The starting design was a 65-residue helical minibinder directed against a Trm112 family protein from a Planctomycetales bacterium. All structures were computer models, and effects on binding were predicted from them rather than measured.

Target sequence: MVNIADELLLRLQCPVTRQPLLNAKPHVLDRANDLINERKLTNRSGETVEDGLEHGLIDQAGLWLYAIRDGIVCLLADEAIALNHIGIQQDEAKE

Starting binder sequence: SKKKKKLLKWFFKKFKKIYKKIKKGGKKEEVKKELEEVIKKLAEKDPELYEMAVINALFILSLFQ

Co-folded model of the target and the binder:
């Protein structure tokens, strides 16, 4: 399991909102993974997300989640997961 | 897109192999050379995946600090 170091986060921007990125908190990941396991989660392109997240990044606005799998960060707009689709409000995502 | 998805899977497979080499004691210069080869191929094919690959390469190289 790999959290992205704060220094590297300063170099990253959300591909949808252009805002800074934060490491996703465990409750965000747990919620996303529950829906993925039930095959109820679609990404921004409308495709079903099939693989769980080991870790993730959210944008500072609390709108979008990006998967980290096998240490690889998937920073693609089409693969983004809407936080409101997993039932997490903007301010709630950062707690 | 279907073509972008294939390329994304190829990228993940390549980077996963590089991570395995790091765990086996791979040298920074060898890893850097392999990362550059993957990034160069993506630069010819997909600008968005190229940008993502550069970001992930920086993360990998930071592991040697």
């Amino acid at each position: 399991m790999v959290n992205i170091a704060d220094e590297l986060l300063l170099r990253l921007q959300c591909p949808v909102t252009r805002q800074p990125l934060l490491n996703a908190k465990p409750h965000v990941l747990d919620r996303a993974n529950d829906l993925i396991n039930e095959r109820k989660l679609t990404n921004r392109s409308g495709e079903t997300v099939e693989d769980g997240l080991e870790h993730g990044l959210i944008d500072q606005a609390g709108l979008w989640l990006y998967a980290i799998r096998d240490g690889i960060v998937c920073l693609l707009a089409d693969e983004a997961i809407a936080l409101n689709h997993i039932g997490i409000q903007q301010d709630e995502a950062k707690e | 897109s279907k073509k972008k998805k294939k390329l994304l899977k190829w990228f993940f497979k390549k980077f996963k192999k590089i991570y395995k080499k790091i765990k086996k004691g791979g040298k920074k210069e060898e890893v850097k050379k392999e990362l550059e080869e993957v990034i160069k191929k993506l630069a010819e094919k997909d600008p968005e995946l190229y940008e993502m690959a550069v970001i992930n390469a920086l993360f990998i190289l930071s592991l040697f600090q």

The binder rested its first and third helices against the target, mainly along the loop from Asp70 to Leu76. Helix 1 gathered three phenylalanines around target Ile72 and reached nearby acidic residues with two lysines. Helix 3 lay along target Ile72 to Ala77 and extended to Ile4, Leu8 and Leu12. Each mutant was compared with the baseline, the best design up to that point.

## Mutant 1: Lys5 to Arg and Lys16 to His

In helix 1, binder Lys5 formed salt bridges with target Glu47 and Glu79, while Lys16 packed and paired with target Asp70. With both substitutions, predicted binding weakened sharply, and no reliable pose emerged. Histidine is short and mostly uncharged, so it may have failed to hold Asp70, but its effect could not be separated from that of the arginine.

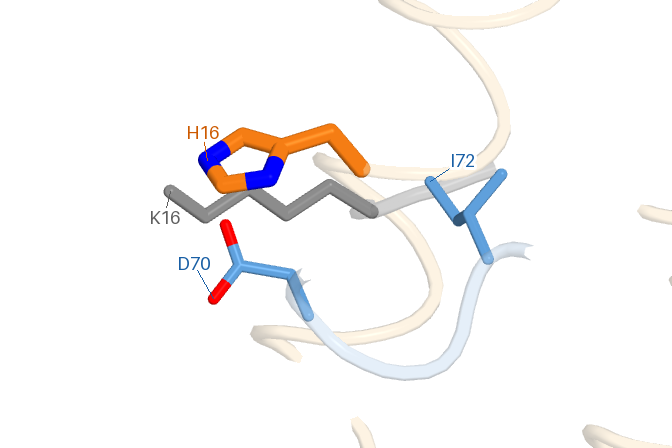
Binder Lys16 to His near target Asp70 and Ile72, with the old side chain in gray, the new one in orange and target residues in blue. Dashes in these pictures mark polar contacts in a single prediction; a bond that most other predictions lack is treated as absent in the text.

## Mutant 2: Glu48 to Asp

Binder Glu48, in helix 3, packed against target Leu76 and hydrogen-bonded to the backbone of Ala77. Under the change to Asp, predicted affinity held steady. The shorter side chain only grazed Leu76 and lost the hydrogen bond, which suggested that this bond was dispensable.

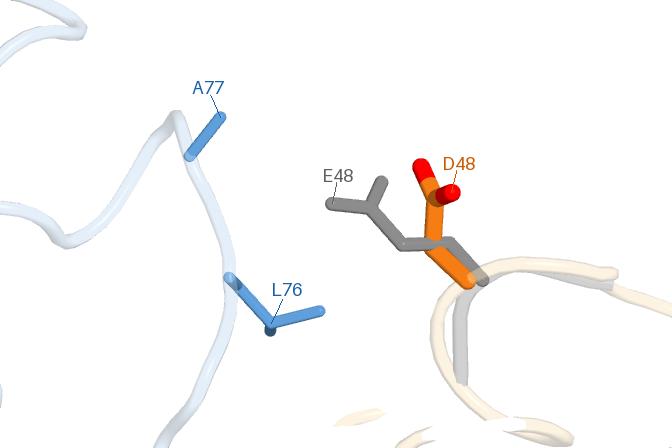
Binder Glu48 to Asp beside target Leu76 and Ala77.

## Mutant 3: Lys5 to His

The lysine bridging target Glu47 and Glu79 was next replaced alone. This mutant showed a predicted loss of affinity. His5 merely brushed Glu47, and binder Ile55 lost contact with target Leu75. Histidine probably lacked the reach and charge to engage the glutamates.

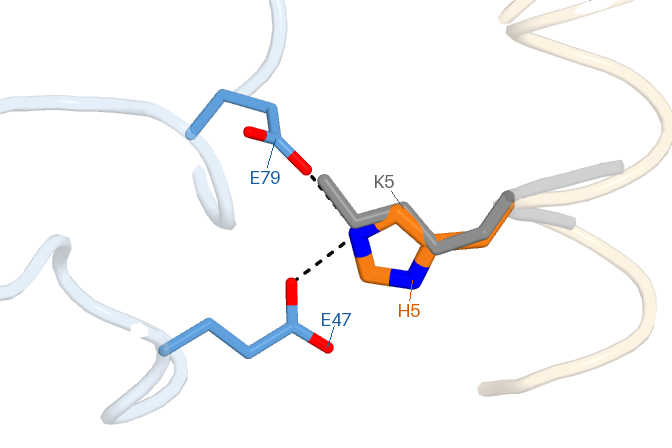
Binder Lys5 to His with target Glu47 and Glu79.

## Mutant 4: Leu42 to Ala

Binder Leu42 lay in helix 2 and had no stable contact with the target. With Ala there, modelled binding was essentially unchanged. The alanine also stayed clear of the target, and although binder Leu49 stopped packing on target Leu76, the interface apparently tolerated this.

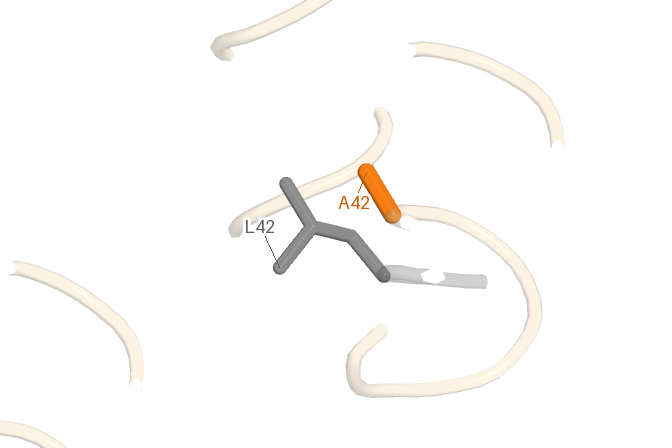
Binder Leu42 to Ala, with no target residue close enough to be drawn.

## Mutant 5: Glu48 to Lys

This substitution reversed the charge of the binder residue touching target Leu76 and the Ala77 backbone. Under it, predicted affinity fell steeply, and the binder could not be placed with confidence. Since Asp had been tolerated, charge probably mattered more than the exact contacts. A carboxylate suits exposed backbone NH groups, whereas lysine cannot accept their hydrogen bonds.

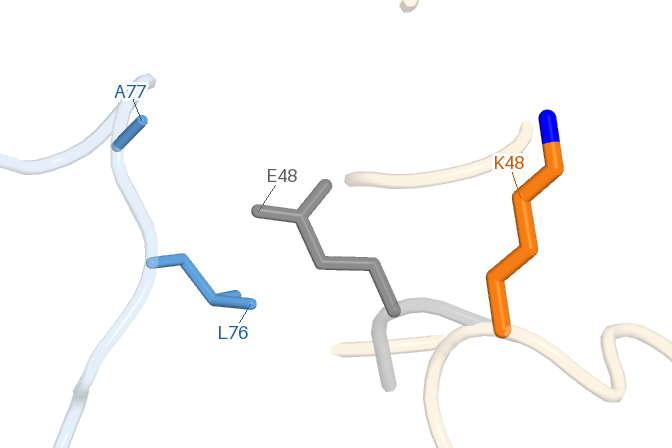
Binder Glu48 to Lys beside target Leu76 and Ala77.

## Mutant 6: Asn56 to Trp

Binder Asn56, in helix 3, packed on target Ile72 and Val73 and hydrogen-bonded to the Val73 backbone. The Trp mutant gave a large predicted loss of affinity and no dependable pose. A bulky indole probably could not fit where the small amide had met the target's main chain.

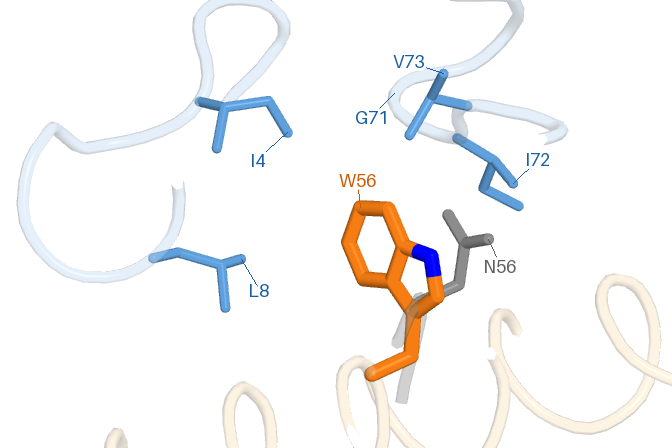
Binder Asn56 to Trp among target Ile4, Leu8, Gly71, Ile72 and Val73.

## Mutant 7: Ser62 to Phe

Near the end of helix 3, binder Ser62 packed against target Leu8. With Phe in its place, binding was predicted to weaken greatly. No well-defined complex was obtained. Although the neighbouring leucine was hydrophobic, a broad, rigid ring may have crowded the target helix that carried it.

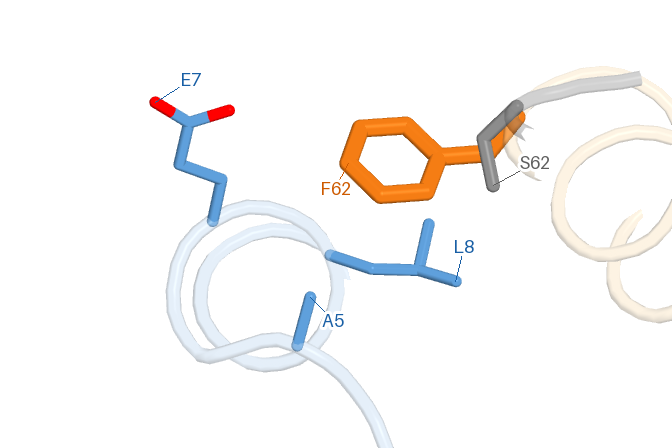
Binder Ser62 to Phe near target Ala5, Glu7 and Leu8.

## Mutant 8: Met52 to Lys

Binder Met52, in helix 3, lay across target Cys74, Leu75 and Leu76. Under the substitution to Lys, computed affinity went down, and the pose became uncertain. Lysine is similarly long and flexible, but burying its charge against this nonpolar patch was probably costly.

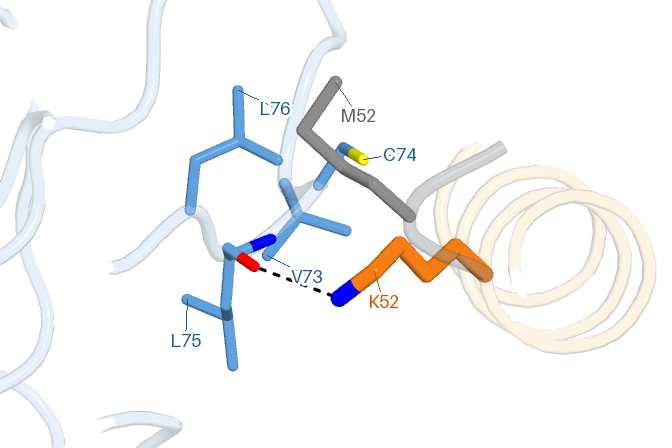
Binder Met52 to Lys against target Val73, Cys74, Leu75 and Leu76.

## Mutant 9: Tyr19 to Asp

In helix 1, binder Tyr19 packed on target Gly71 and hydrogen-bonded to its backbone. The Asp mutant suffered a large predicted loss of affinity, with no trustworthy pose. Glycine leaves the main chain open to a flat ring, which aspartate could not supply. The new charge may also have been repelled by target Asp70.

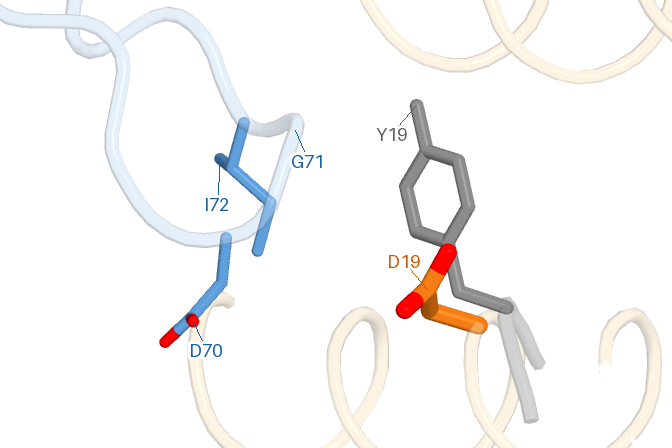
Binder Tyr19 to Asp near target Asp70, Gly71 and Ile72.

## Mutant 10: Leu8 to Gly

The binder's own Leu8, in helix 1, packed against target Leu76 and Glu79. With Gly there, predicted binding weakened. The position lost its hold on the target, and the salt bridge from binder Lys5 to target Glu79 disappeared. Glycine probably left a gap and may also have loosened the helix.

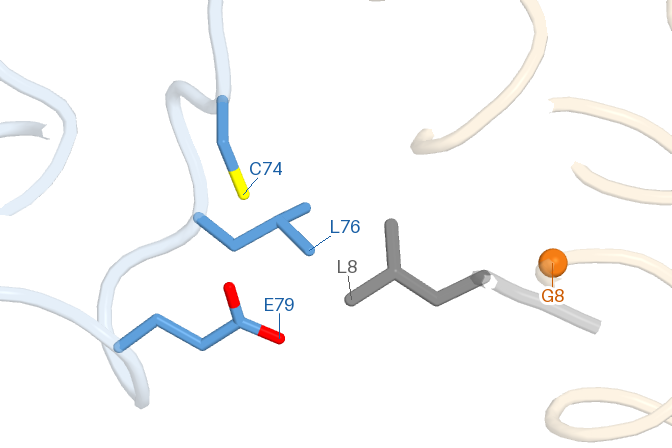
Binder Leu8 to Gly near target Cys74, Leu76 and Glu79.

## Mutant 11: Lys23 to Glu

Binder Lys23, toward the end of helix 1, made no lasting target contact. Under the change to Glu, predicted affinity went up, and this mutant became the baseline. Glu23 made no lasting contact either, and binder Phe11 ceased packing on target Ile72, so the contacts did not explain the gain. The glutamate may have eased repulsion within this lysine-rich helix.

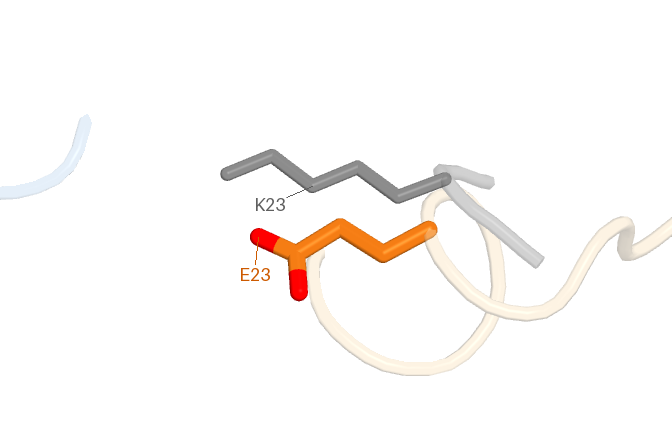
Binder Lys23 to Glu, with no target residue near enough to be shown.

## Mutant 12: Leu58 to Trp

Binder Leu58, in helix 3, did not consistently touch the target. The Trp mutant was predicted to bind about as well as the baseline and was not retained. Its ring packed against target Arg11, but this contact, probably at the exposed rim, seemed to add little.

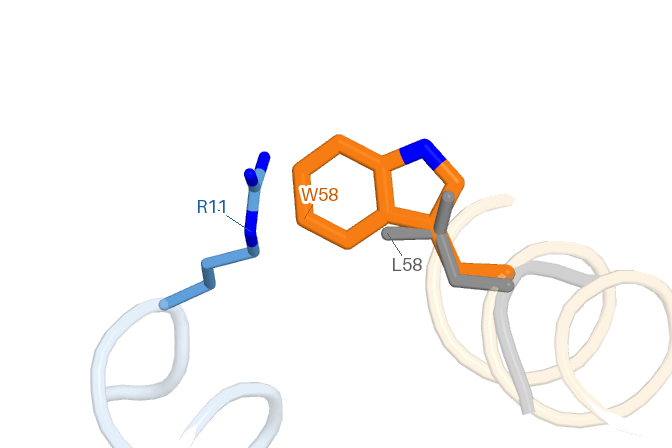
Binder Leu58 to Trp beside target Arg11.

## Mutant 13: Lys16 to Arg and Leu49 to Phe

Binder Lys16 packed and formed a salt bridge with target Asp70, while Leu49, in helix 3, rested on target Leu76. With both substitutions, predicted binding improved, and the pair joined Glu23 in the baseline.

Arg16 kept the salt bridge, though not the packing, and Phe49 still contacted Leu76. Elsewhere, binder Lys5, Leu8 and Phe11 gained packing on target Glu47, Glu79 and Ile72, respectively. Arginine pairs well with carboxylates and phenylalanine offers more nonpolar surface, so either or both could have helped.

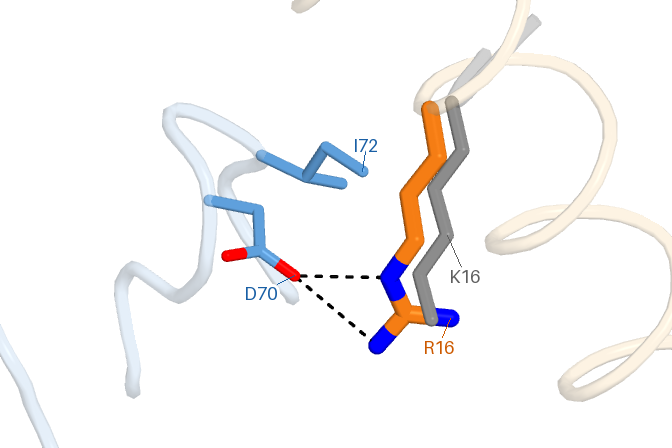
Binder Lys16 to Arg near target Asp70 and Ile72.

## Mutant 14: Phe12 to Met

Binder Phe12, in helix 1, packed on target Ile72 and Cys74. Under the substitution to Met, computed affinity stayed level, and the baseline was kept. Methionine reached both residues, suggesting that nonpolar fit mattered more than an aromatic ring.

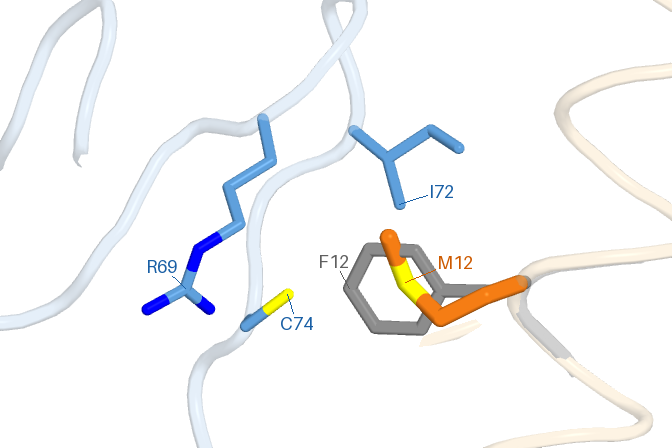
Binder Phe12 to Met with target Arg69, Ile72 and Cys74.

## Mutant 15: Ser62 to Glu

In the current baseline, binder Ser62 no longer touched the target steadily. The Glu mutant gave a predicted gain in affinity and was carried forward. Glu62 packed against target Leu8. Unlike the rigid phenylalanine tried earlier, it could plausibly lay its methylene groups on the leucine while turning its charged tip toward solvent.

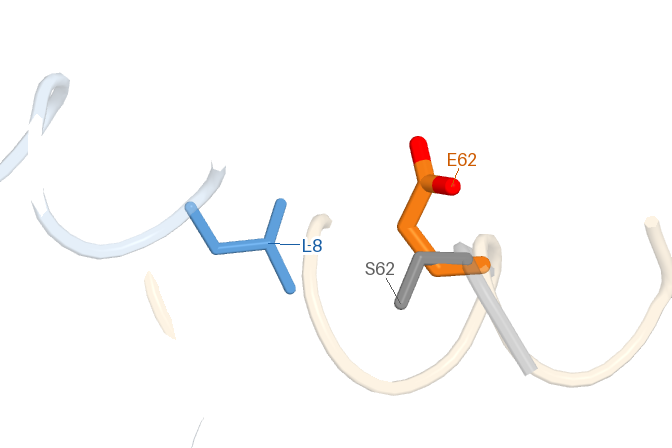
Binder Ser62 to Glu beside target Leu8.

## Mutant 16: Phe12 to Trp

This substitution enlarged the binder ring that covered target Ile72 and Cys74. With Trp, modelled binding weakened, so Phe12 was retained. The indole still touched Ile72 but exchanged Cys74 for Arg69. It was probably too large for the space that both Phe and Met had filled.

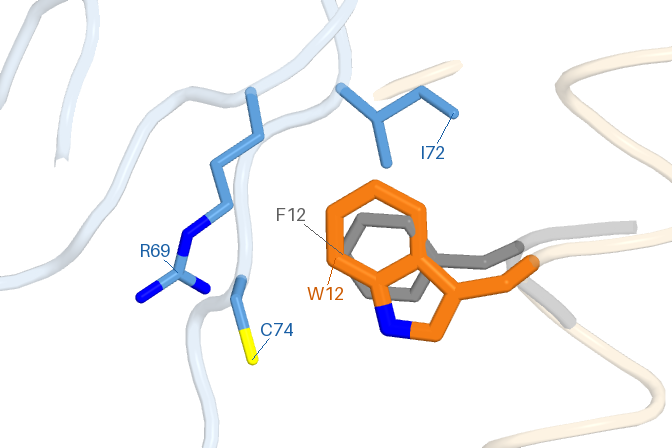
Binder Phe12 to Trp with target Arg69, Ile72 and Cys74.

## The final design and the target's preferences

The best design was mutant 15, which combined Lys16 to Arg, Lys23 to Glu, Leu49 to Phe and Ser62 to Glu. Its interface was modelled with confidence, and its predicted binding was far better than that of the starting design.

Final binder sequence: SKKKKKLLKWFFKKFRKIYKKIEKGGKKEEVKKELEEVIKKLAEKDPEFYEMAVINALFILELFQ

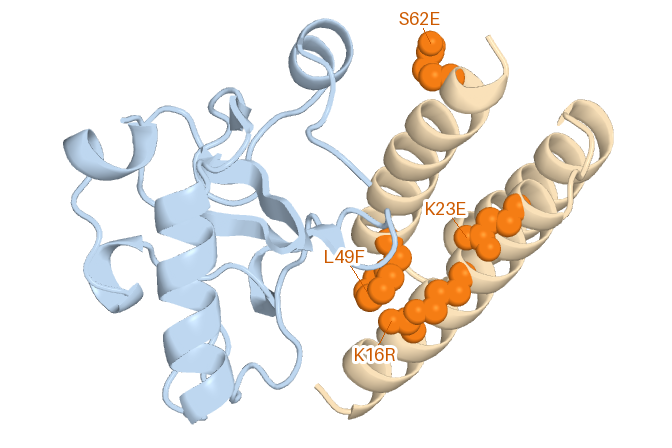
The whole final complex, with the target in pale blue, the binder in pale orange and side chains that differ from the start as orange spheres.

The predictions favored a nonpolar core over target Ile72 to Leu76, with Leu at binder position 8, Phe or Met at 12 and Met at 52. Binder Phe11, Phe15, Ile55 and Phe59 added further packing but were never varied. Where the target exposed its backbone, at Gly71 and Val73, the models preferred binder Tyr19 and Asn56, which both packed and hydrogen-bonded.

Around this core, they favored long, positive side chains at binder position 5, facing target Glu47, and position 16, facing Asp70, although Arg16 was only tested alongside Phe49. Acidic residues suited binder position 48 near target Ala77, position 62 against target Leu8, and position 23 outside the interface. The predictions weighed against bulky rings at 56 and 62, Trp at 12, Lys at 48 or 52, Asp at 19, His at 5 and removal of the side chain at 8.